Tuning a minibinder for cilia- and flagella-associated protein 36

The target is cilia- and flagella-associated protein 36 from Chloropicon, possibly a single domain of it.

Target sequence: MSGTIIEDVAEFLFEDEAFGNSLETFAKENCGVFTDSDEHKLEYTELYQKYQGLFEEKLESFLSTKNYTSDQFMQACQEAAEKGDEEDMNGAFLNFLLALVDYTTFVQMMKEAAGVE

Starting binder sequence: QKEPEEEIKLFSEELKELKEEEGAKNPPPIIIKIIILILKVFRLYRYIKNNNPDPKEQEKQEKEVFKIIKKALKLIKKIKKKQ

In silico complex, binder last:
Amino acid sequence: MSGTIIEDVAEFLFEDEAFGNSLETFAKENCGVFTDSDEHKLEYTELYQKYQGLFEEKLESFLSTKNYTSDQFMQACQEAAEKGDEEDMNGAFLNFLLALVDYTTFVQMMKEAAGVE
Amino acid sequence: QKEPEEEIKLFSEELKELKEEEGAKNPPPIIIKIIILILKVFRLYRYIKNNNPDPKEQEKQEKEVFKIIKKALKLIKKIKKKQ
């Protein structure tokens, strides 16, 4: 049943309406250290790690309840990413997850919340 | 609750507004709004898969939802390239 891990993770994330709220709250509470400078402060990395924590602990716990390992999930994501241009929902979900955890996307999101673009 | 066709229209309009705001001189926080929109659209997709008795209508609605997600992801990539 290839793709089942990705679908199960999507269901977990989508059923949690509070997840989007937690992203907004995190941005509002932590955006003050972000400036329009091209320099990446040490605080950016520390906040990025906390940002990853918003869903990594939750995701890891979820995977264990389904008897998946983190390695199995990462393997499924790598296989879907190698398809790259696949026109299906698993590919779209993977592209969304990659955008969500991408450091550059995180920094841009925080700068926008701070009003510095 | 709401019919999938109605929600598809609402999400399409929301994405259109976000595209206009991205092009504005002083845009609001767009990326997190796009992320939340994508979460809502994925939830609608699963509802359609589980609750649509007409296979042809289900396929049509799934394609429309997929297009919204692709456009939203493309908008995120566009915003990232401006930096």

Every structure and every effect on binding described here is a computed prediction, not a measurement.

The first round applies I35V+F42Q+R43N+Q83N to the starting binder, our initial baseline. Ile35 touches the target's Phe96 and Leu100, and Phe42 its Phe14, Met89, Phe93 and Phe96. Arg43 forms a salt bridge with its Glu17, and Gln83 a hydrogen bond with its Gln108. Do these mutations undermine what the baseline does well? Yes, predicted binding falls sharply, and the variant cannot be placed reliably. Putting polar glutamine among greasy side chains is a plausible cause, though any of the four may contribute.

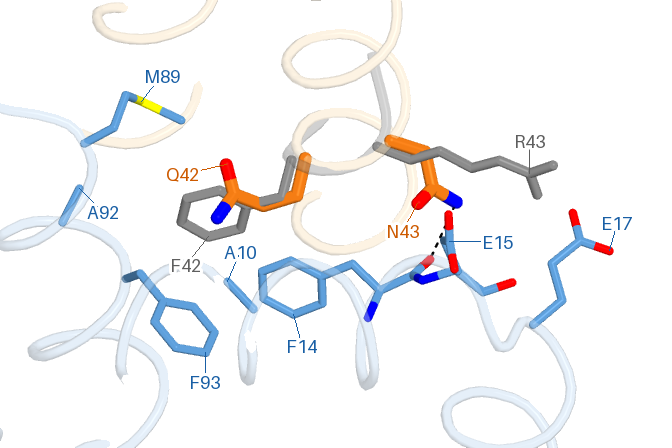
F42Q and R43N near the target's Phe14, Glu17, Met89 and Phe93, with old side chains gray, new ones orange and target residues blue. Each close-up shows one of several predicted models, with close polar atoms joined by dashes; the description keeps to bonds found in a majority of the models.

In the binder, loop residue Pro29 rests against the target's Glu112 and Ala113, while Tyr45 in helix 2 meets its Met89. Does P29E+Y45F leave binding unchanged? No, predicted binding drops steeply, leaving no dependable model of the complex. The new glutamate may be repelled by Glu112, but the loss of the tyrosine hydroxyl could also matter.

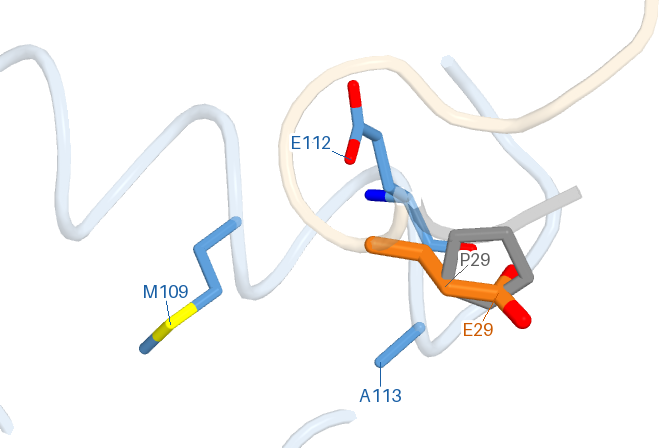
P29E laid onto the earlier design's pose, beside the target's Met109, Glu112 and Ala113.

Next comes I38W+L39K+R43K+I79N. The binder's Ile38 and Leu39 both touch the target's Phe96, and Leu39 also reaches its Phe14. Arg43 pairs with the target's Glu17, and Ile79 grazes its Gln108 and Glu112. Does this variant still hold on as well as before? No, it is predicted to hold far less well, and its position is uncertain. Tryptophan may crowd the aromatic patch, and burying lysine's charge there would be costly.

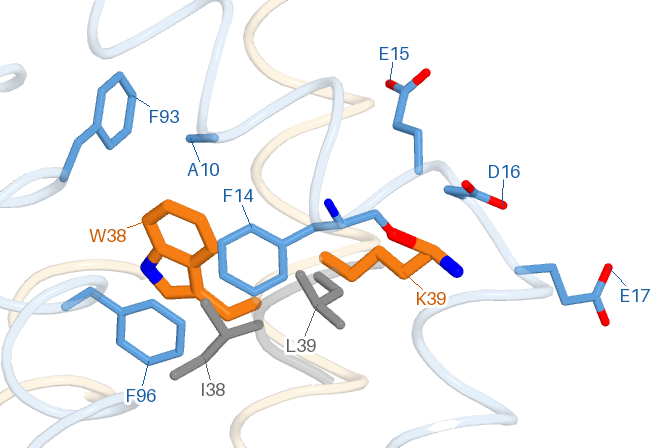
I38W and L39K near the target's Phe14, Glu17, Phe93 and Phe96.

P29F+I76M changes the binder's proline beside the target's Glu112 and Ala113, along with a helix 3 isoleucine that just brushes its Ala99. Does the pair undermine the baseline? No, it builds on it, with better predicted binding. Phe29 lies against Ala113, Met76 makes fuller contact with Ala99, and the binder's Asn26 gains contact with the target's Glu117. Both new side chains may cover more nonpolar surface, although their effects cannot be separated. This variant becomes the baseline.

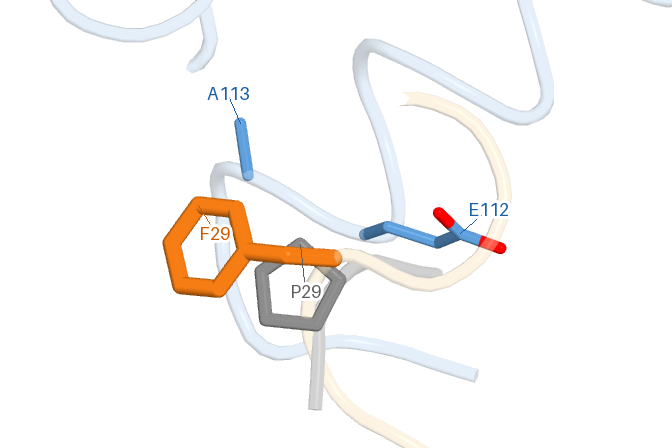
P29F beside the target's Glu112 and Ala113.

Now consider F29Y+F42M+I69L+K80R. The binder's Phe29 touches the target's Ala113, Phe42 its Phe14, Met89 and Phe93, and Ile69 its Met89. Lys80 forms a salt bridge with the target's Asp102 and a hydrogen bond with its Thr105, and touches its Thr104. Is binding unchanged? No, it is predicted to go down. Tyr29 adds the target's Lys28, Leu69 adds Ala92, and Met42 trades Met89 for Phe96. Arg80 keeps both polar bonds but trades Thr104 for Ala99, while the binder's Leu73 loses the target's Asn95. These mixed shifts point to no clear cause.

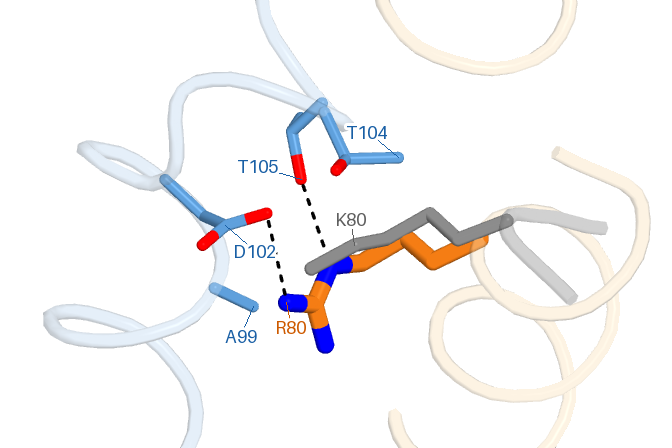
K80R among the target's Ala99, Asp102, Thr104 and Thr105.

N26P+P27A alters the binder's loop, where Asn26 hydrogen-bonds to the target's Glu117 and Pro27 skims its Glu112. Does the variant hold on as well as before? No, its predicted hold is much weaker, and no trustworthy arrangement emerges. Proline cannot donate a hydrogen bond as asparagine does, and shifting a proline by one position may reshape the approach to helix 2.

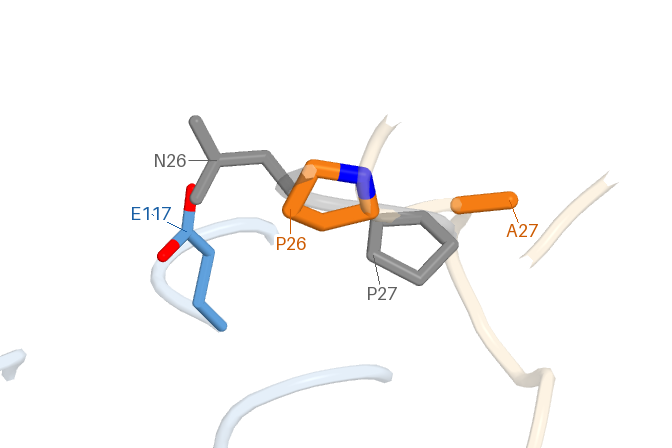
N26P and P27A near the target's Glu117.

The binder's Ile31, at the start of helix 2, touches the target's Gln108, Met109 and Glu112 and makes a backbone hydrogen bond to Glu112. Phe66 in helix 3 covers the target's Glu87, Asp88, Met89 and Ala92. Does I31H+F66H undermine the baseline? Yes, severely, according to a prediction that cannot settle where the binder sits. Each site faces a target methionine, which histidine's polar ring may suit poorly.

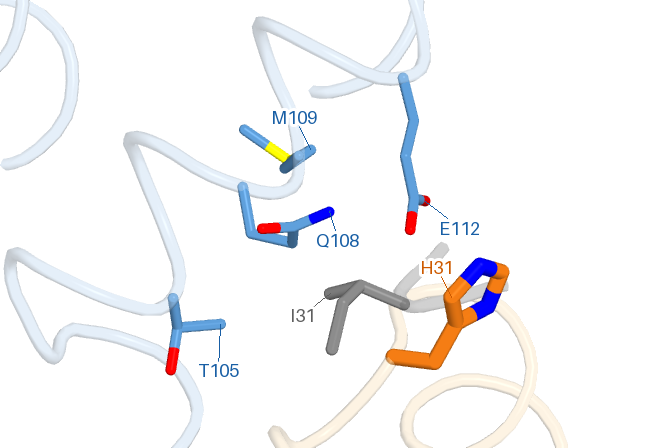
I31H near the target's Thr105, Gln108, Met109 and Glu112.

I31Y+K80N changes that same binder isoleucine, next to the target's Gln108, Met109 and Glu112, and the lysine bonded to its Asp102 and Thr105. Does this leave binding unchanged? No, predicted binding goes far down, with no reliable placement. Tyrosine may be too bulky at position 31, and neutral asparagine cannot maintain the salt bridge.

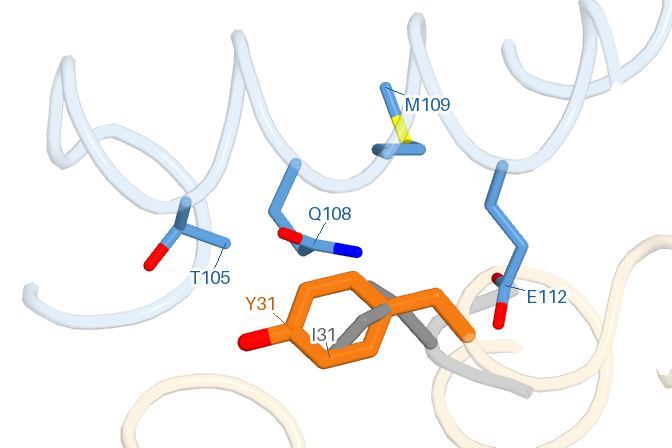
I31Y with the target's Thr105, Gln108, Met109 and Glu112.

In the baseline, Ile32 touches the target's Met109 and Arg46 forms a salt bridge with its Glu11. Does the I32L+R46L variant hold on as well as before? Yes, about as well in the prediction. Leu32 adds the target's Leu23 and Glu24, and Leu46 lies against its Glu11 and Phe14, while the binder's Met76 and Ile79 lose their contacts with Ala99 and Gln108. New packing may offset the lost charge pair. The baseline stays.

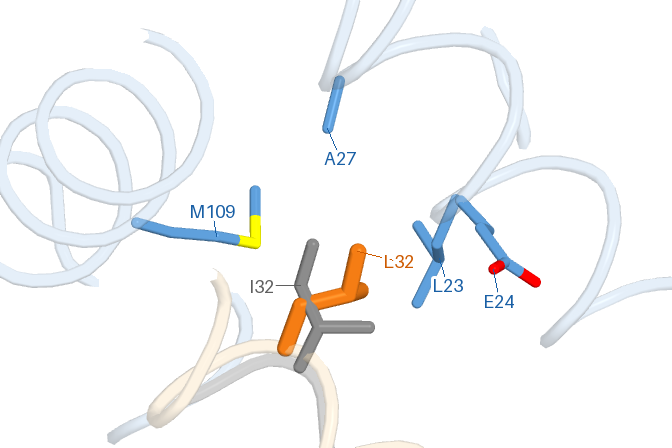
I32L beside the target's Leu23, Glu24 and Met109.

I69V shortens a binder side chain in helix 3 that touches the target's Met89. Does it undermine the baseline? No, predicted binding keeps pace. Valine still reaches Met89, so the extra carbon seems dispensable. Elsewhere, the binder's Arg46 gains the target's Phe14, Lys49 loses a salt bridge with its Glu7, and Met76 loses its Ala99. The mutation is not carried forward.

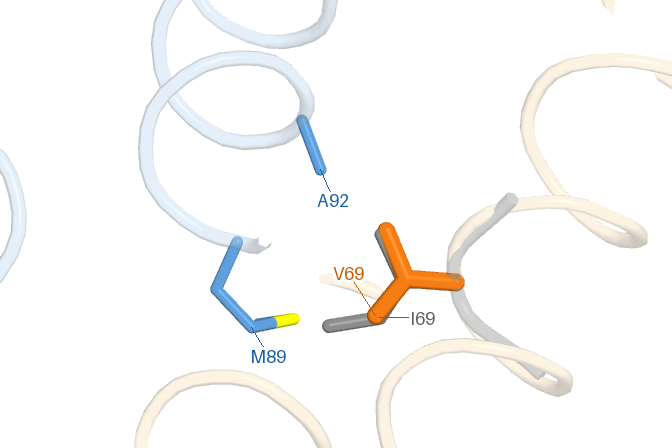
I69V next to the target's Met89 and Ala92.

The next round is F29V+I30T+K70R+K77E. The binder's Phe29 touches the target's Ala113, and Ile30 meets its Glu112, with a backbone hydrogen bond. Lys70 grazes the target's Glu86, and Lys77 has no steady partner. Is binding unchanged? No, it declines in the prediction. Val29 loses Ala113 and Thr30 the hydrogen bond, while Arg70 and Glu77 only skim the target. The binder's Ile32 gains a contact, but Asn26, Phe66 and Leu73 all give some up. A looser start to helix 2 may be responsible, and the added negative charge may not suit this acidic target.

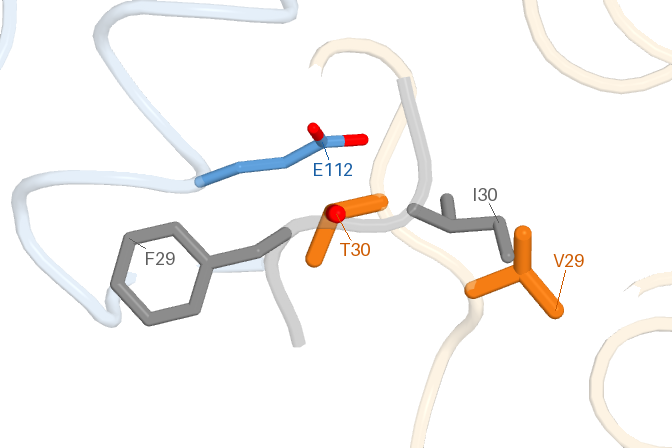
F29V and I30T near the target's Glu112, with the old binder laid onto the new pose.

I31M revisits the binder isoleucine that lies against the target's Gln108, Met109 and Glu112. Does this variant hold on as well as before? Yes, and it is predicted to hold even better. Met31 keeps Gln108, Met109 and the backbone hydrogen bond, and now lies against the target's Thr105 rather than Glu112. The binder's Met76 loses Ala99. As the only mutation, I31M earns the credit, probably because a flexible, unbranched chain fits here better than a branched one or a ring. It joins the baseline.

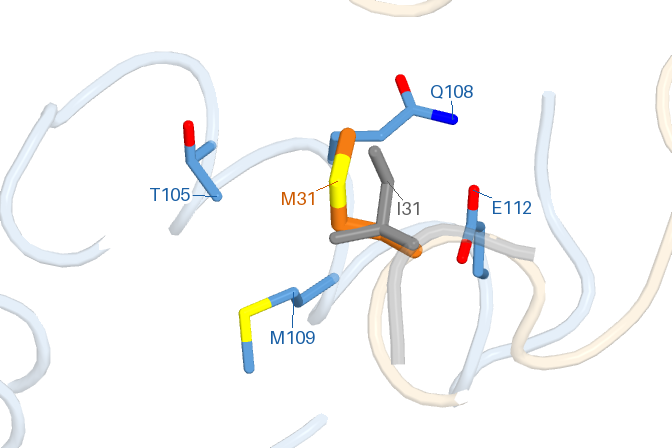
I31M among the target's Thr105, Gln108, Met109 and Glu112.

The binder's Phe29 now touches the target's Lys28 and Ala113, and Met31 its Thr105, Gln108 and Met109. Does F29A+M31V undermine that arrangement? Yes, predicted binding is far worse, and the complex is no longer modelled with confidence. Shortening both side chains probably strips too much nonpolar contact from this end of the interface.

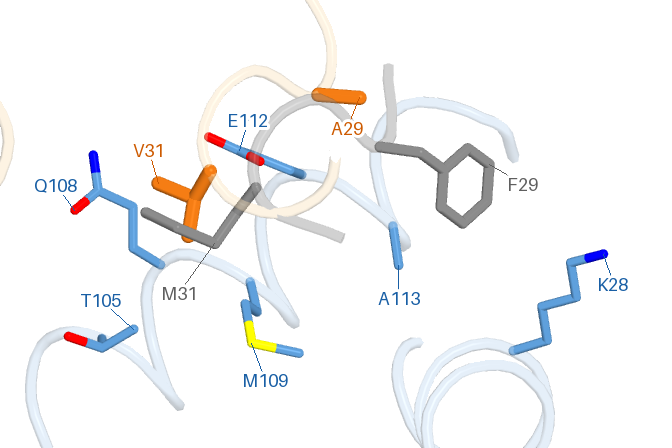
M31V and F29A near the target's Lys28, Thr105, Met109 and Ala113.

Now take P27S+I30L+L39A+R46F. The binder's Pro27 brushes the target's Glu112 and Glu117, Ile30 touches Glu112 and bonds to it through the backbone, Leu39 touches the target's Phe96, and Arg46 pairs with its Glu11. Do these mutations leave binding unchanged? No, predicted binding goes up. Ser27 stays peripheral and Leu30 keeps the hydrogen bond. Ala39 meets the target's Phe14 and Phe19, and Phe46 spreads over its Glu7, Ala10 and Glu11. The binder's Ile35 gains Phe19, Phe42 gains Ala92, and Arg43 moves from Glu17 to Glu15. A small residue at 39 may let the helix settle closer while the ring at 46 adds surface, but neither is tested alone. All four enter the baseline.

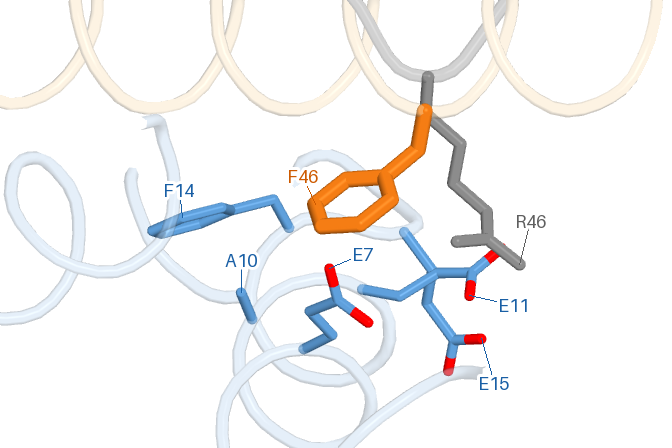
R46F beside the target's Glu7, Ala10, Glu11 and Phe14.

The binder's Tyr45 and Phe66 both touch the target's Met89, and Phe66 also meets its Glu87, Asp88 and Ala92. Does the Y45F+F66Q variant hold on as well as before? No, the predicted hold is far poorer, with no convincing placement. Glutamine, like histidine earlier, may be too polar for position 66. However, Y45F has now appeared in two steep drops, so it is also suspect.

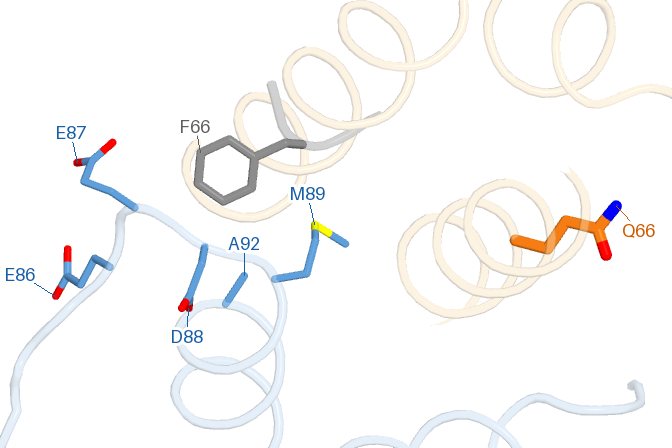
F66Q laid onto the earlier design's pose, near the target's Glu87, Asp88, Met89 and Ala92.

I35A+I38D+F42M+L73N changes four binder residues that all touch the target's Phe96. Among their other partners, Ile35 meets the target's Phe19, Leu23 and Leu100, Phe42 its Phe14 and Phe93, and Leu73 its Ala92 and Asn95. Does the set undermine the baseline? Yes, predicted binding falls heavily, and the binder's location becomes unclear. Smaller or polar side chains, including a charged aspartate, probably dismantle the hydrophobic center.

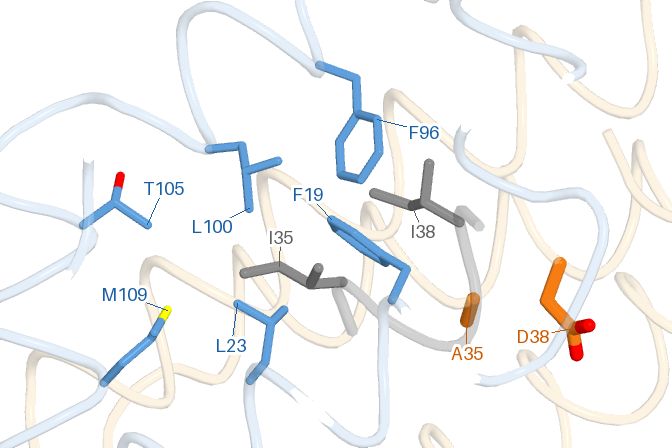
I35A and I38D laid onto the earlier design's pose, near the target's Phe19, Leu23, Phe96 and Leu100.

The binder's Phe42 nestles among the target's Phe14, Met89, Ala92, Phe93 and Phe96, and Lys70 forms a salt bridge with its Glu87. Does F42K+K70Q leave binding unchanged? No, the prediction is much worse and offers no dependable structure. The pair likely puts a charge in a greasy pocket while removing one that had a partner.

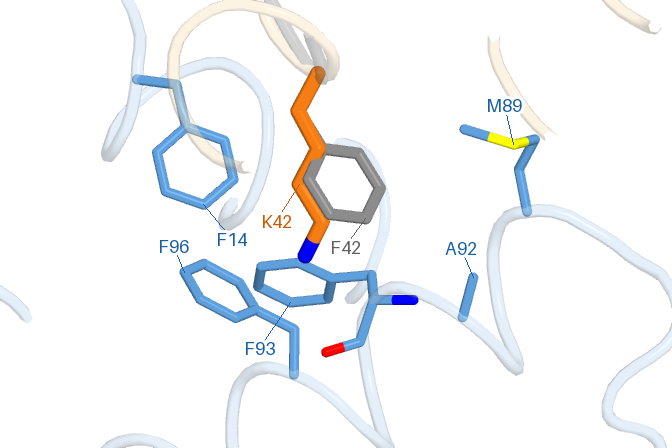
F42K laid onto the earlier design's pose, among the target's Phe14, Met89, Phe93 and Phe96.

In the binder, Ser27 lightly touches the target's Glu112 and Glu117, while Phe46 covers its Glu7, Ala10 and Glu11. Does the S27K+F46N variant hold on as well as before? No, it is predicted to hold far less well and has no settled position. Asparagine may lack the reach and carbon surface that arginine, leucine and phenylalanine offer at 46, although the loop lysine could share the blame.

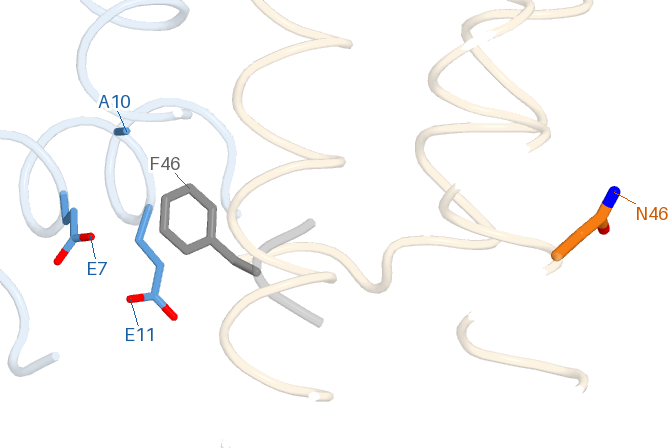
F46N laid onto the earlier design's pose, beside the target's Glu7, Ala10 and Glu11.

The binder's Ile32 touches the target's Glu24 and Met109, and Phe66 its Glu87, Asp88, Met89 and Ala92. Does I32L+F66L undermine the baseline? No, it builds on it, and predicted binding improves. Leu32 adds the target's Leu23, while Leu66 keeps just Asp88 and Met89. The binder's Phe46 gains Met89 as Ile69 loses it, and Met76 regains Ala99. Position 66 seems to need nonpolar character more than a ring, but the gain cannot be assigned to either leucine. Both are kept.

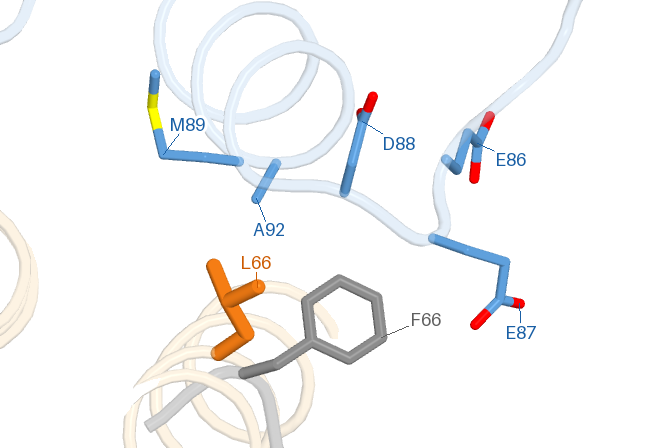
F66L near the target's Glu87, Asp88, Met89 and Ala92.

This variant is the best of the run, with a confidently modelled interface and far better predicted binding than the start. It carries P27S+P29F+I30L+I31M+I32L+L39A+R46F+F66L+I76M.

Final binder sequence: QKEPEEEIKLFSEELKELKEEEGAKNSPFLMLKIIILIAKVFRLYFYIKNNNPDPKEQEKQEKEVLKIIKKALKLMKKIKKKQ

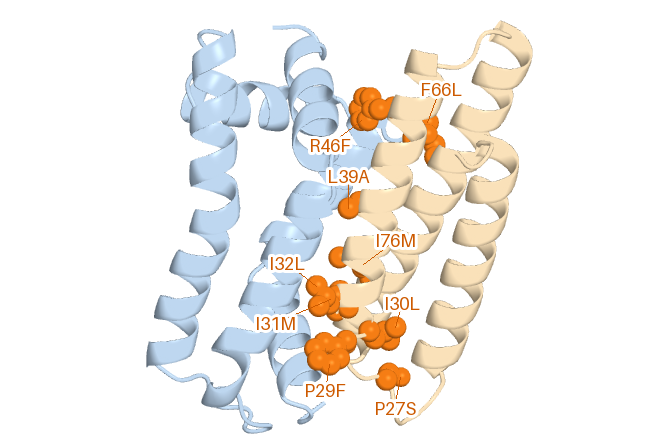
The final complex, with the target pale blue, the binder pale orange and side chains that differ from the start as orange spheres.

For this target, the predictions favor a nonpolar center. The binder's Ile35, Ile38, Phe42 and Leu73 surround the target's Phe96, with small Ala39 facing its Phe14 and Phe19. At one end, they favor phenylalanine at binder position 29, flexible methionine at 31 and leucine or isoleucine at 32, with backbone hydrogen bonds from 30 and 31 to the target's Glu112. At the other, they favor a large side chain such as phenylalanine at 46, with Tyr45 and a nonpolar residue at 66 against the target's Met89. Around the rim, the binder's Lys49, Lys70 and Lys80 pair with the target's Glu7, Glu87 and Asp102.

The predictions disfavor polar or charged residues in the center or at 66, any of the tested replacements for Phe42, rings or valine at 31, small or acidic residues at 29, and proline at 26. Those warnings come from combined mutations, so they are less certain than the predicted benefit of Met31 or the tolerance for valine at 69.